Biochemist: This site poses two chemical problems: a strand edge whose backbone needs hydrogen-bond partners, and beside it a greasy patch bordered by charged side chains. How does one small protein satisfy both? The target is a Tir chaperone protein (CesT) family protein from Succinivibrio dextrinosolvens.

Its sequence is: MNYTELIDTFGNRIGIDGLAFSRQGSCSVSFDDDELIFELNGNRLFVISDIDIAEDESEALHRVMLEGNHFGHKTGFSCLGLDRRTGSYTLSRVFEGEIEIETFMKEIELFVRALRYWKQYLNGGTTEQKEEFSFSTNVIFP

The starting minibinder, 66 residues long, is: RRIKFDPNKFRIKKEVDDDGNPYLVYVQKAYVEDDDDDDEVDVVVGRRPVEDAKDNALLLLLPARQ

Modelled complex:
């Protein structure tokens, strides 16, 4: 399924008729306060969301984020980042090639779960106060 | 004074009615034409009970609380 067909089908699955990419190749869907931006770039589809404004850029926080990024261990194979245009920590995922809708739905669920985990982490400040989020039991590095 | 809907920007919210029943609110970005510029507004385009959602994945995409 190409990405134009994929995003339309995804929209229908969540109750949105006519979800489509703009001329610039983007669209967005927010789930309550969690905005997911979908962007086409070449043969890839990017999913991007802001986590929080980067006000505390401590070495300790950045170390935790780097450890969470390691093989997507605490990000569901998404990437934590810092967007200099907005000054925000971000979560992003890239897709390549054709994707089945059922796979895409599960990957978006994982993305949102990771997004909520890191939003809560950044708001709360420590890992010991949060439920562990991990894919270790079922994750095989491809 | 025309309203032009944006097919690229949506929001789905989970709300609770006065009886405690959860329902979904669908919001779409829209633009109201003006002489020299368009005004951006959010328009509710649908509501439905959560129990009418046919896909459990949608429910997992929305937080359990407000």
């Amino acid at each position: 399924m190409n990405y134009t067909e994929l995003i339309d089908t995804f929209g229908n699955r969540i109750g949105i008729d006519g979800l489509a990419f703009s001329r610039q190749g983007s669209c967005s869907v927010s789930f309550d306060d969690d905005e997911l931006i979908f962007e086409l770039n070449g043969n890839r589809l990017f999913v991007i969301s802001d986590i929080d404004i980067a006000e505390d850029e401590s070495e300790a926080l950045h170390r935790v984020m780097l450890e969470g990024n390691h093989f997507g261990h605490k990000t569901g194979f998404s990437c934590l980042g810092l967007d200099r245009r907005t000054g925000s920590y971000t979560l992003s995922r890239v897709f390549e090639g054709e994707i089945e809708i059922e796979t895409f739905m599960k990957e978006i669920e994982l993305f949102v779960r990771a997004l909520r985990y890191w939003k809560q982490y950044l708001n709360g400040g420590t890992t010991e106060q949060k439920e562990e989020f991990s894919f270790s039991t079922n994750v095989i590095f491809p | 004074r025309r309203i032009k809907f944006d097919p690229n920007k949506f929001r789905i919210k989970k709300e609770v009615d006065d009886d405690g029943n959860p329902y979904l609110v669908y919001v779409q970005k829209a633009y109201v034409e003006d002489d020299d510029d368009d005004d951006e507004v959010d328009v509710v385009v649908g509501r439905r009970p959560v129990e009418d959602a046919k896909d459990n994945a949608l429910l997992l995409l929305l937080p359990a609380r407000q």

Structural biologist: The structures are computed, and every effect on binding is a judgment drawn from those models, with nothing measured. At the start, the binder's second strand pairs with the backbone of target Ser28, Ser30 and Asp32, while leucines on its second helix meet the greasy patch. We compare each variant with the current lead, initially this design.

Biochemist: Does p.Lys14Tyr make it a better binder?

Structural biologist: No, it is predicted to be about the same, so we keep the starting design. Binder position 14, on the second strand, hydrogen-bonds to target Asp32 through its backbone. Tyrosine offers that backbone just as lysine does, which probably explains the tie.

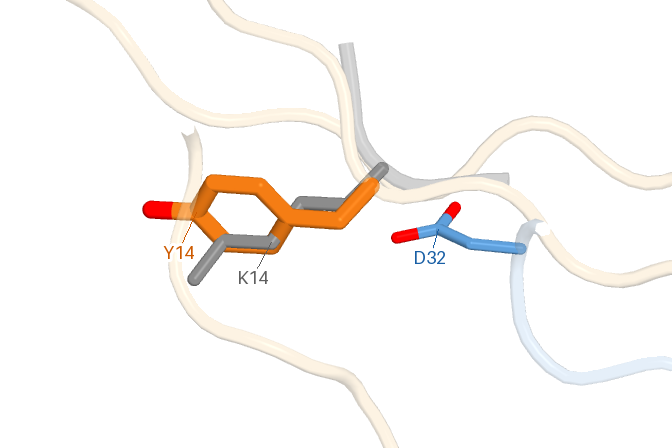
Binder p.Lys14Tyr beside target Asp32, with the old side chain gray, the new one orange and target residues blue. Throughout, dashed lines are the polar contacts of just the one model drawn; the text counts only contacts that most of the models share.

Biochemist: Estimate whether p.Asp39Glu/p.Leu58Ile improves, impairs or maintains binding.

Structural biologist: It likely improves binding, and this variant becomes the current lead. Binder position 39, on the fourth strand, has no steady target contact with either acid. On the second helix, Leu58 rests against target Ile14, whereas Ile58 also reaches target Phe31. Moving the side chain's branch point may fit the hydrophobic patch better, though the mutations arrive together and neither can take sole credit.

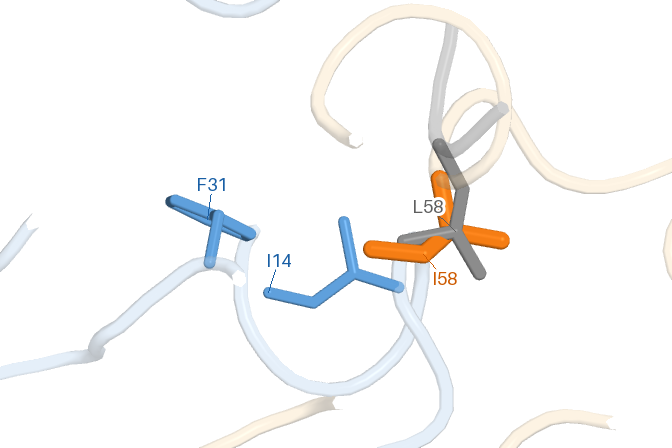
Binder p.Leu58Ile with target Ile14 and Phe31.

Biochemist: With p.Ile12Met, is binding tightened or loosened?

Structural biologist: Greatly loosened, by the look of the prediction, so Ile12 stays. This second-strand residue nestles against target Ile14 and Ile16 and pairs with the backbone of Ser30 and Asp32. Methionine keeps all that and adds target Phe31, but binder Ile58 loses Phe31 and binder Pro63 loses Asp32. Isoleucine's compact, beta-branched shape may suit the strand better than a long, flexible chain.

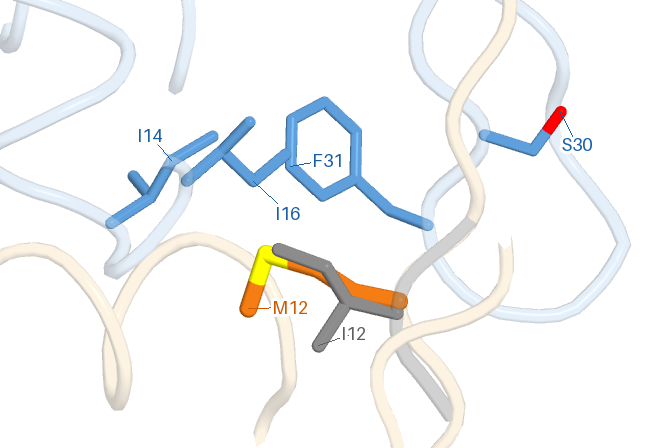
Binder p.Ile12Met with target Ile14, Ile16, Ser30 and Phe31.

Biochemist: True or false: p.Phe10Leu would outperform the current lead.

Structural biologist: False, it is predicted to underperform badly, and we keep phenylalanine. Binder Phe10, also on the pairing strand, covers target Ile16 and Leu19. Leucine retains the backbone bonds to target Ser28 and Ser30 but trades Leu19 for Val29. The binder's helix gains contacts, while its Asn8, Ile12 and Lys14 lose theirs with target Cys27, Ile16 and Asp32, respectively. I infer that the broad ring helps seat the whole strand.

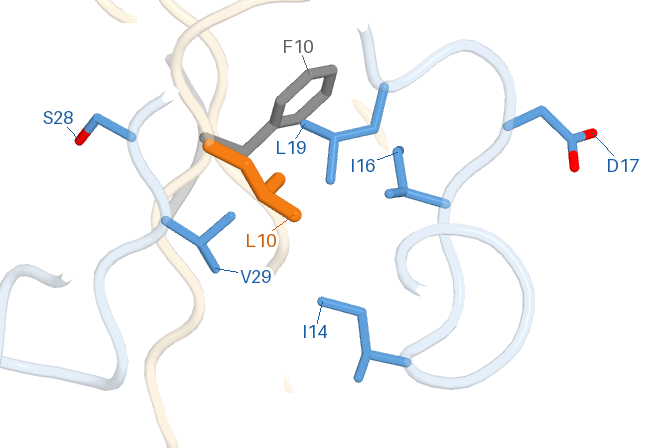
Binder p.Phe10Leu amid target Ile14, Ile16, Asp17, Leu19, Ser28 and Val29.

Biochemist: Tell me plainly whether p.Lys9Thr/p.Ile12Met helps or harms.

Structural biologist: It harms predicted binding severely, and neither mutation is kept. Binder position 9, on the second strand, only grazes target Ser28 either way. Met12 again adds target Phe31, this time with no losses elsewhere, so the contacts don't explain the drop. Since methionine fares so poorly alone, it is the likely cause.

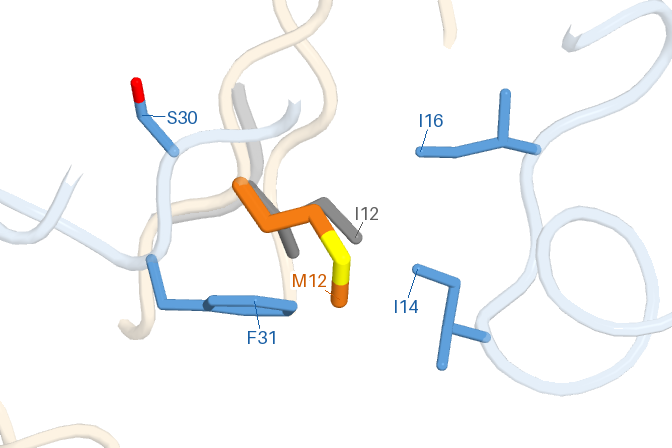
The binder's p.Ile12Met mutation beside target Ile14, Ile16, Ser30 and Phe31.

Biochemist: What verdict would you give p.Asn8Ser?

Structural biologist: Favourable; computed binding goes up, and Ser8 joins the current lead. In the loop before the pairing strand, binder Asn8 hydrogen-bonds to the backbone of target Ala20 and touches Ser22 and Cys27. Serine gives up Ala20 and Cys27, lies against target Phe21 and Ser22, and keeps the backbone bond to Ser28. A smaller side chain may settle more comfortably here, even at the price of a hydrogen bond.

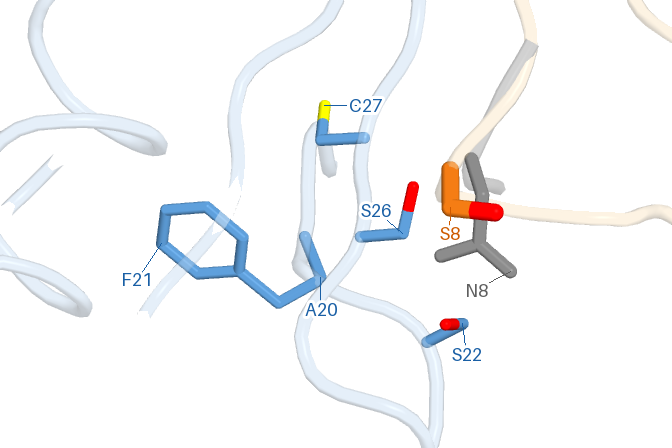
Binder p.Asn8Ser with target Ala20, Phe21, Ser22, Ser26 and Cys27.

Biochemist: Does p.Tyr26His/p.Pro63Gln make a better binder?

Structural biologist: No, a far worse one in the prediction, so both are dropped. On the binder's third strand, Tyr26 hydrogen-bonds to the backbone of target Ile14 and covers Gly15 and Ile16. The shorter histidine touches and bonds to Gly15 alone. Binder Pro63, in the loop after the second helix, leans on target Asp32 and Arg116, whereas glutamine finds no steady partner. Either loss could be responsible.

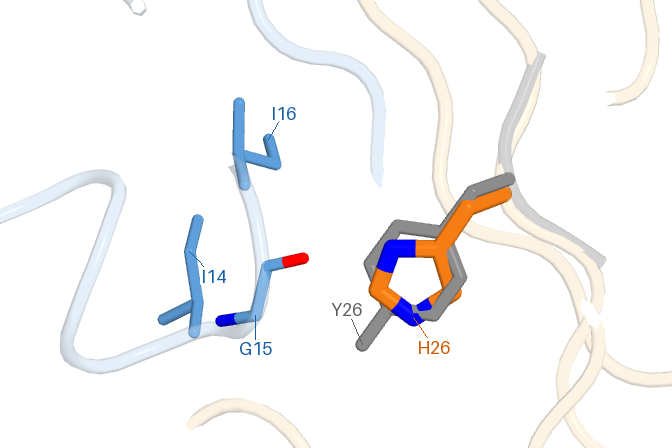
Binder p.Tyr26His with target Ile14, Gly15 and Ile16.

Biochemist: Would you expect p.Ser8Asn/p.Arg65Ser to improve, impair or maintain binding?

Structural biologist: It likely impairs it, and the current lead stands. Binder Asn8 recovers target Ala20 and Cys27 but loses Phe21. In the binder's tail, Arg65 brushes target Asp32, and serine loses that touch. The result agrees with the earlier preference for Ser8, although the tail mutation may contribute.

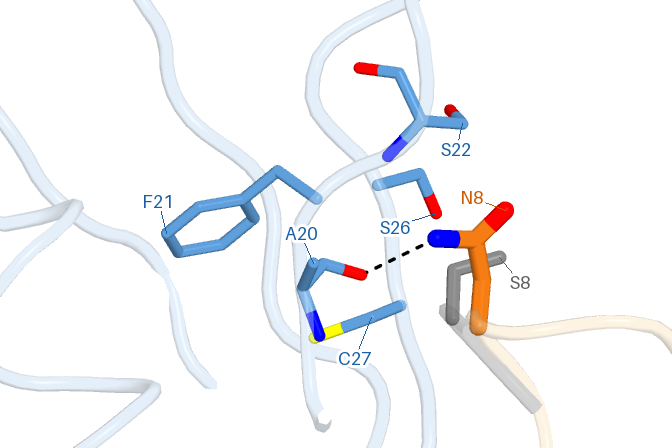
Binder p.Ser8Asn with target Ala20, Phe21, Ser22, Ser26 and Cys27.

Biochemist: Does p.Pro7Asn tighten or loosen binding?

Structural biologist: Seemingly neither, as modelled, so Pro7 remains. This binder loop residue rests on target Ala20 and shares a backbone hydrogen bond with it. Asparagine loses the packing but keeps the bond, suggesting that the ring's contact adds little.

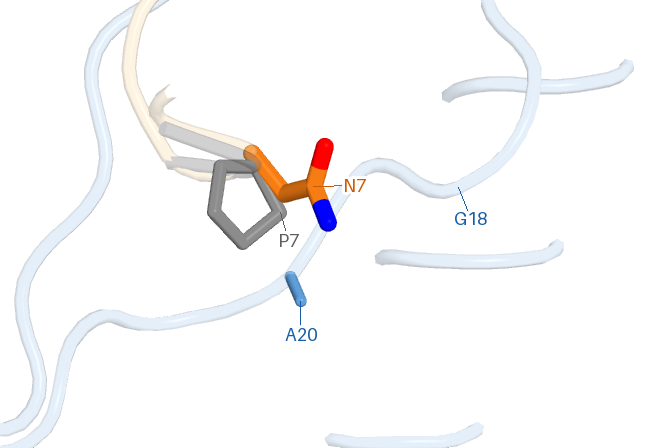
Binder p.Pro7Asn with target Gly18 and Ala20.

Biochemist: True or false: p.Arg48Lys would beat the current lead.

Structural biologist: False, the two are predicted to roughly tie, and arginine stays. Binder Arg48, on the fourth strand, only skims target Gly15. Lysine keeps the positive charge and makes no lasting contact, so apparently little is at stake in this swap.

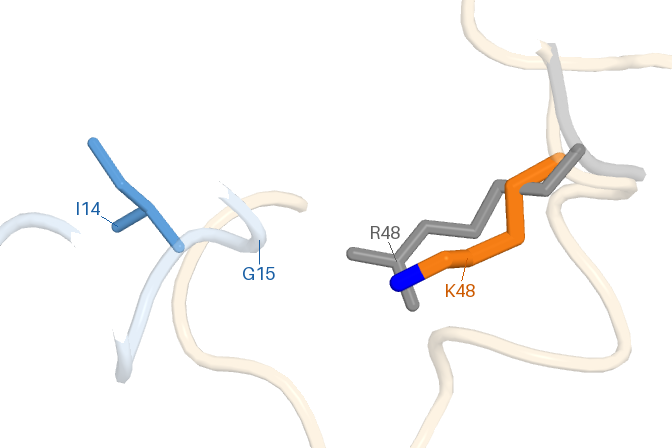
Binder p.Arg48Lys with target Ile14 and Gly15.

Biochemist: Plainly, does p.Pro7Asn/p.Asn56Asp help or harm?

Structural biologist: Neither, really, in the prediction, and the pair is set aside. Binder Asn7 again preserves the backbone bond to target Ala20. Just before the binder's second helix, Asn56 sits against target Ile14, while aspartate merely grazes target Arg13. Opposite charges are near each other, but no salt bridge appears.

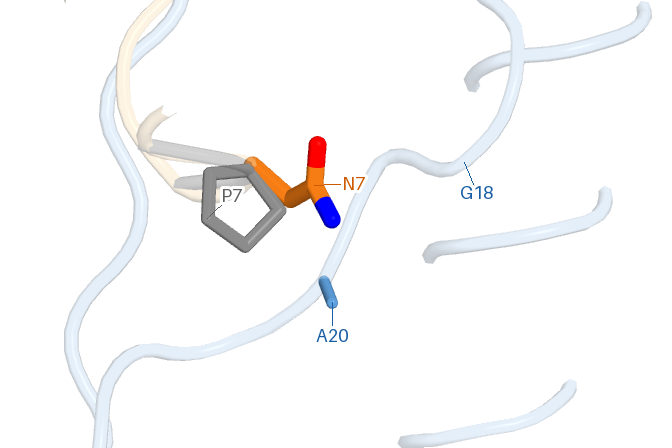
The binder's p.Pro7Asn mutation beside target Gly18 and Ala20.

Biochemist: What is your verdict on p.Lys9Leu?

Structural biologist: Neutral; expected binding is flat, so Lys9 stays. Either residue makes only glancing contact with target Ser28. Side chains alternate sides along a strand, so binder position 9 probably faces away from the patch its neighbour Phe10 covers, leaving leucine little to bury.

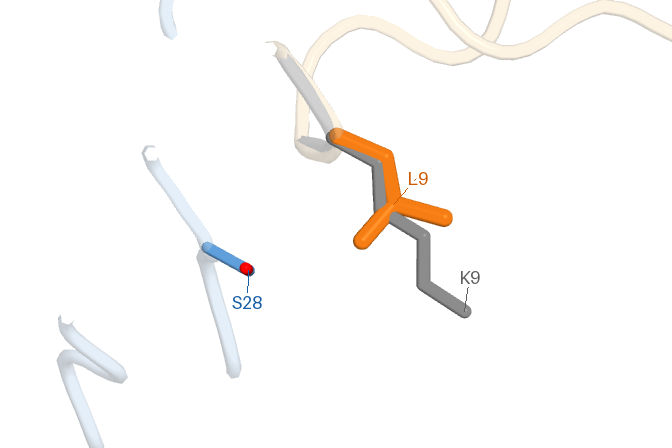
Binder p.Lys9Leu with target Ser28.

Biochemist: Does p.Leu60Tyr/p.Leu61Asp give a better binder?

Structural biologist: No, it is computed to be about the same, and both leucines stay. On the binder's second helix, Leu60 touches target Glu109. Binder Leu61 meets target Phe10, Phe31, Ile108 and Glu109, and its backbone bonds to Arg116. After mutation, Tyr60 has no steady contact and Asp61 just brushes Arg116. Binder Leu59 picks up target Phe31 and may compensate, but the contacts don't fully explain why so much loss is tolerated.

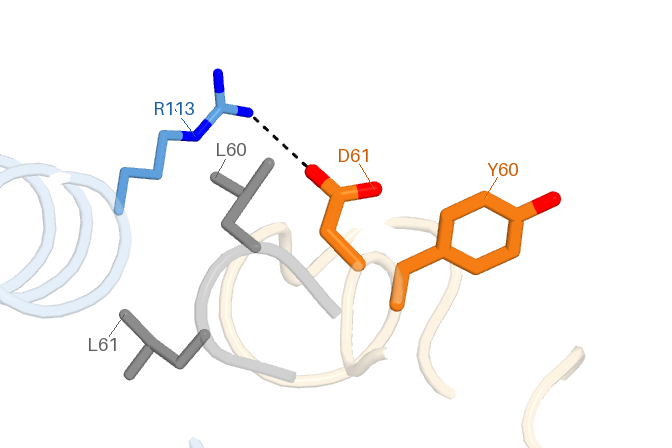
Binder p.Leu60Tyr/p.Leu61Asp near target Arg113, with the old binder laid onto the new pose.

Biochemist: Estimate whether p.Leu62Ile improves, impairs or maintains binding.

Structural biologist: It likely improves it, and Ile62 enters the current lead. Both isomers touch target Phe31 from the loop just past the binder's second helix. The new contact is elsewhere, with binder Ile58 reaching target Met105. Branching nearer the backbone may nudge the helix into a snugger position.

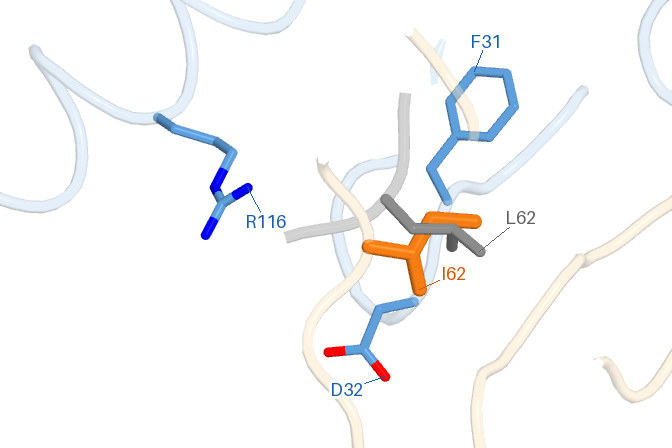
Binder p.Leu62Ile with target Phe31, Asp32 and Arg116.

Biochemist: With p.Lys9Glu/p.Arg48Phe, is binding tightened or loosened?

Structural biologist: Loosened, going by the model, so neither is adopted. Binder Glu9 grazes target Ser28 as lysine does, and Phe48 loses arginine's faint touch on target Gly15. Farther off, binder Asn56, Ala57 and Ile58 lose contacts with target Arg13, Glu109 and Phe10, respectively, while binder Lys14 and Leu60 gain others. That rearrangement or the more negative charge could matter, and I can't separate the two mutations.

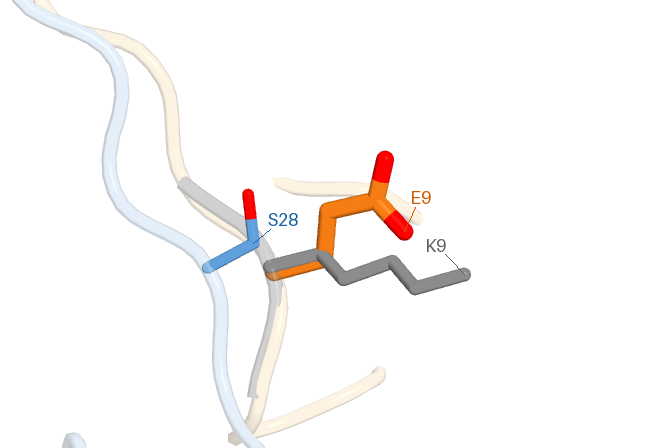
Binder p.Lys9Glu with target Ser28.

Biochemist: True or false: p.Lys9Ser/p.Ile58Pro would outperform the current lead.

Structural biologist: False, it is predicted to fall far behind, and the current lead holds. Binder position 9 still just skims target Ser28. Binder Ile58 nestles among target Phe10, Phe31, Met105, Ile108 and Glu109, and proline holds none of them. The pose shifts, bringing binder Leu60 onto target Ile14 and Phe31. Proline lacks a backbone amide hydrogen and may distort the helix, making it the likelier cause, though no variant isolates it.

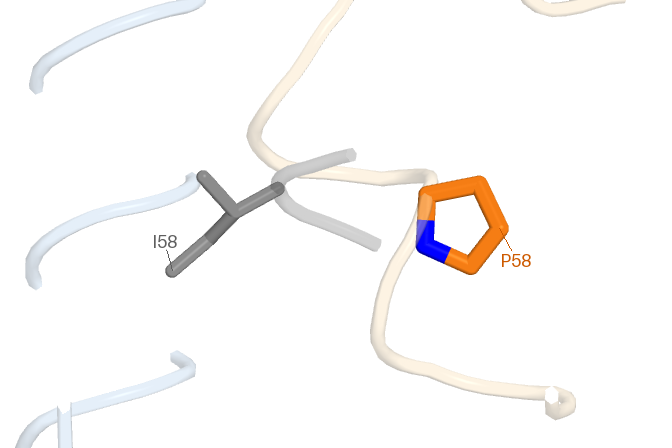
Binder p.Ile58Pro, with the old binder laid onto the new pose.

Biochemist: Tell me plainly whether p.Ser8Lys helps or harms.

Structural biologist: It harms modelled binding, so serine stays. Lysine keeps the loop's contacts with target Phe21, Ser22 and Ser28 and adds Cys27, but binder Pro7 loses its backbone bond to target Ala20. Asparagine and lysine both reach Cys27 and both trail serine, which suggests that space here is limited.

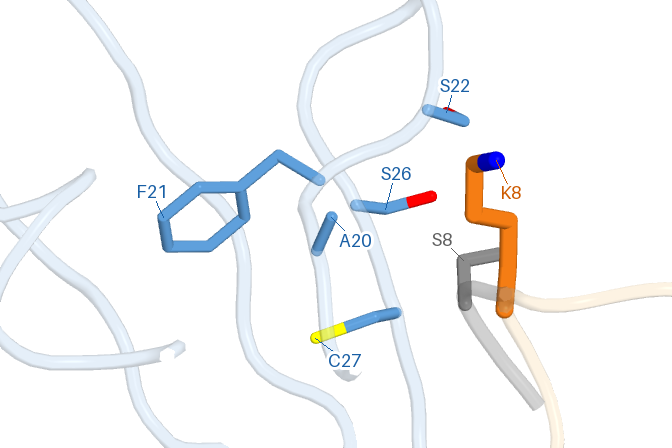
Binder p.Ser8Lys with target Ala20, Phe21, Ser22, Ser26 and Cys27.

Biochemist: Which design comes out best overall?

Structural biologist: The one carrying p.Asn8Ser/p.Asp39Glu/p.Leu58Ile/p.Leu62Ile. It is predicted to bind far better than the start, and its interface is modelled with confidence.

Its sequence is: RRIKFDPSKFRIKKEVDDDGNPYLVYVQKAYVEDDDDDEEVDVVVGRRPVEDAKDNAILLLIPARQ

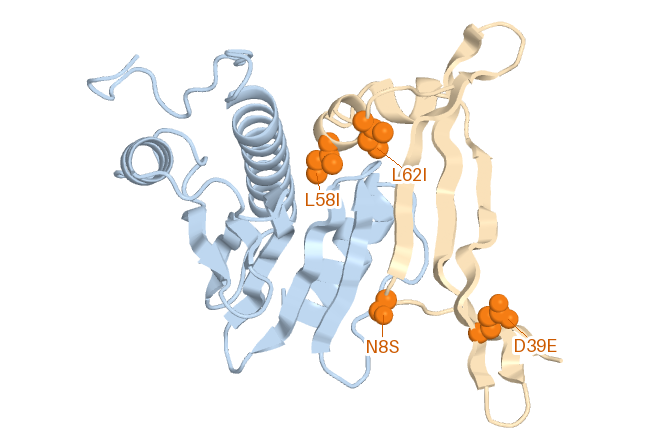
The whole final complex, with the target pale blue, the binder pale orange and side chains that differ from the start as orange spheres.

Biochemist: So what does this target want from a binder?

Structural biologist: The predictions favour a strand paired with target Ser28, Ser30 and Asp32, entered through a small residue, serine, at binder position 8. They favour a broad aromatic ring at binder position 10, over target Ile16 and Leu19, and beta-branched isoleucine at 12, against target Ile14, Ile16 and Phe31. Alongside, they favour branched hydrophobic residues, with binder Ile62 on target Phe31 and binder Ile58 between Phe31 and the target's helices. Binder Tyr26 and Pro63 look worth keeping, though their evidence, like that for Ile58, comes from paired mutations.

Binder positions 7, 9, 14, 48, 56, 60 and 61 each tolerate some substitution without predicted gain. The models argue against larger residues at 8, leucine at 10 and methionine at 12, and, less directly, against proline at 58 or removing the positive charges at 9 and 48 together. At this site they favour side chains whose shape fits, and an extra contact alone is no assurance of better predicted binding.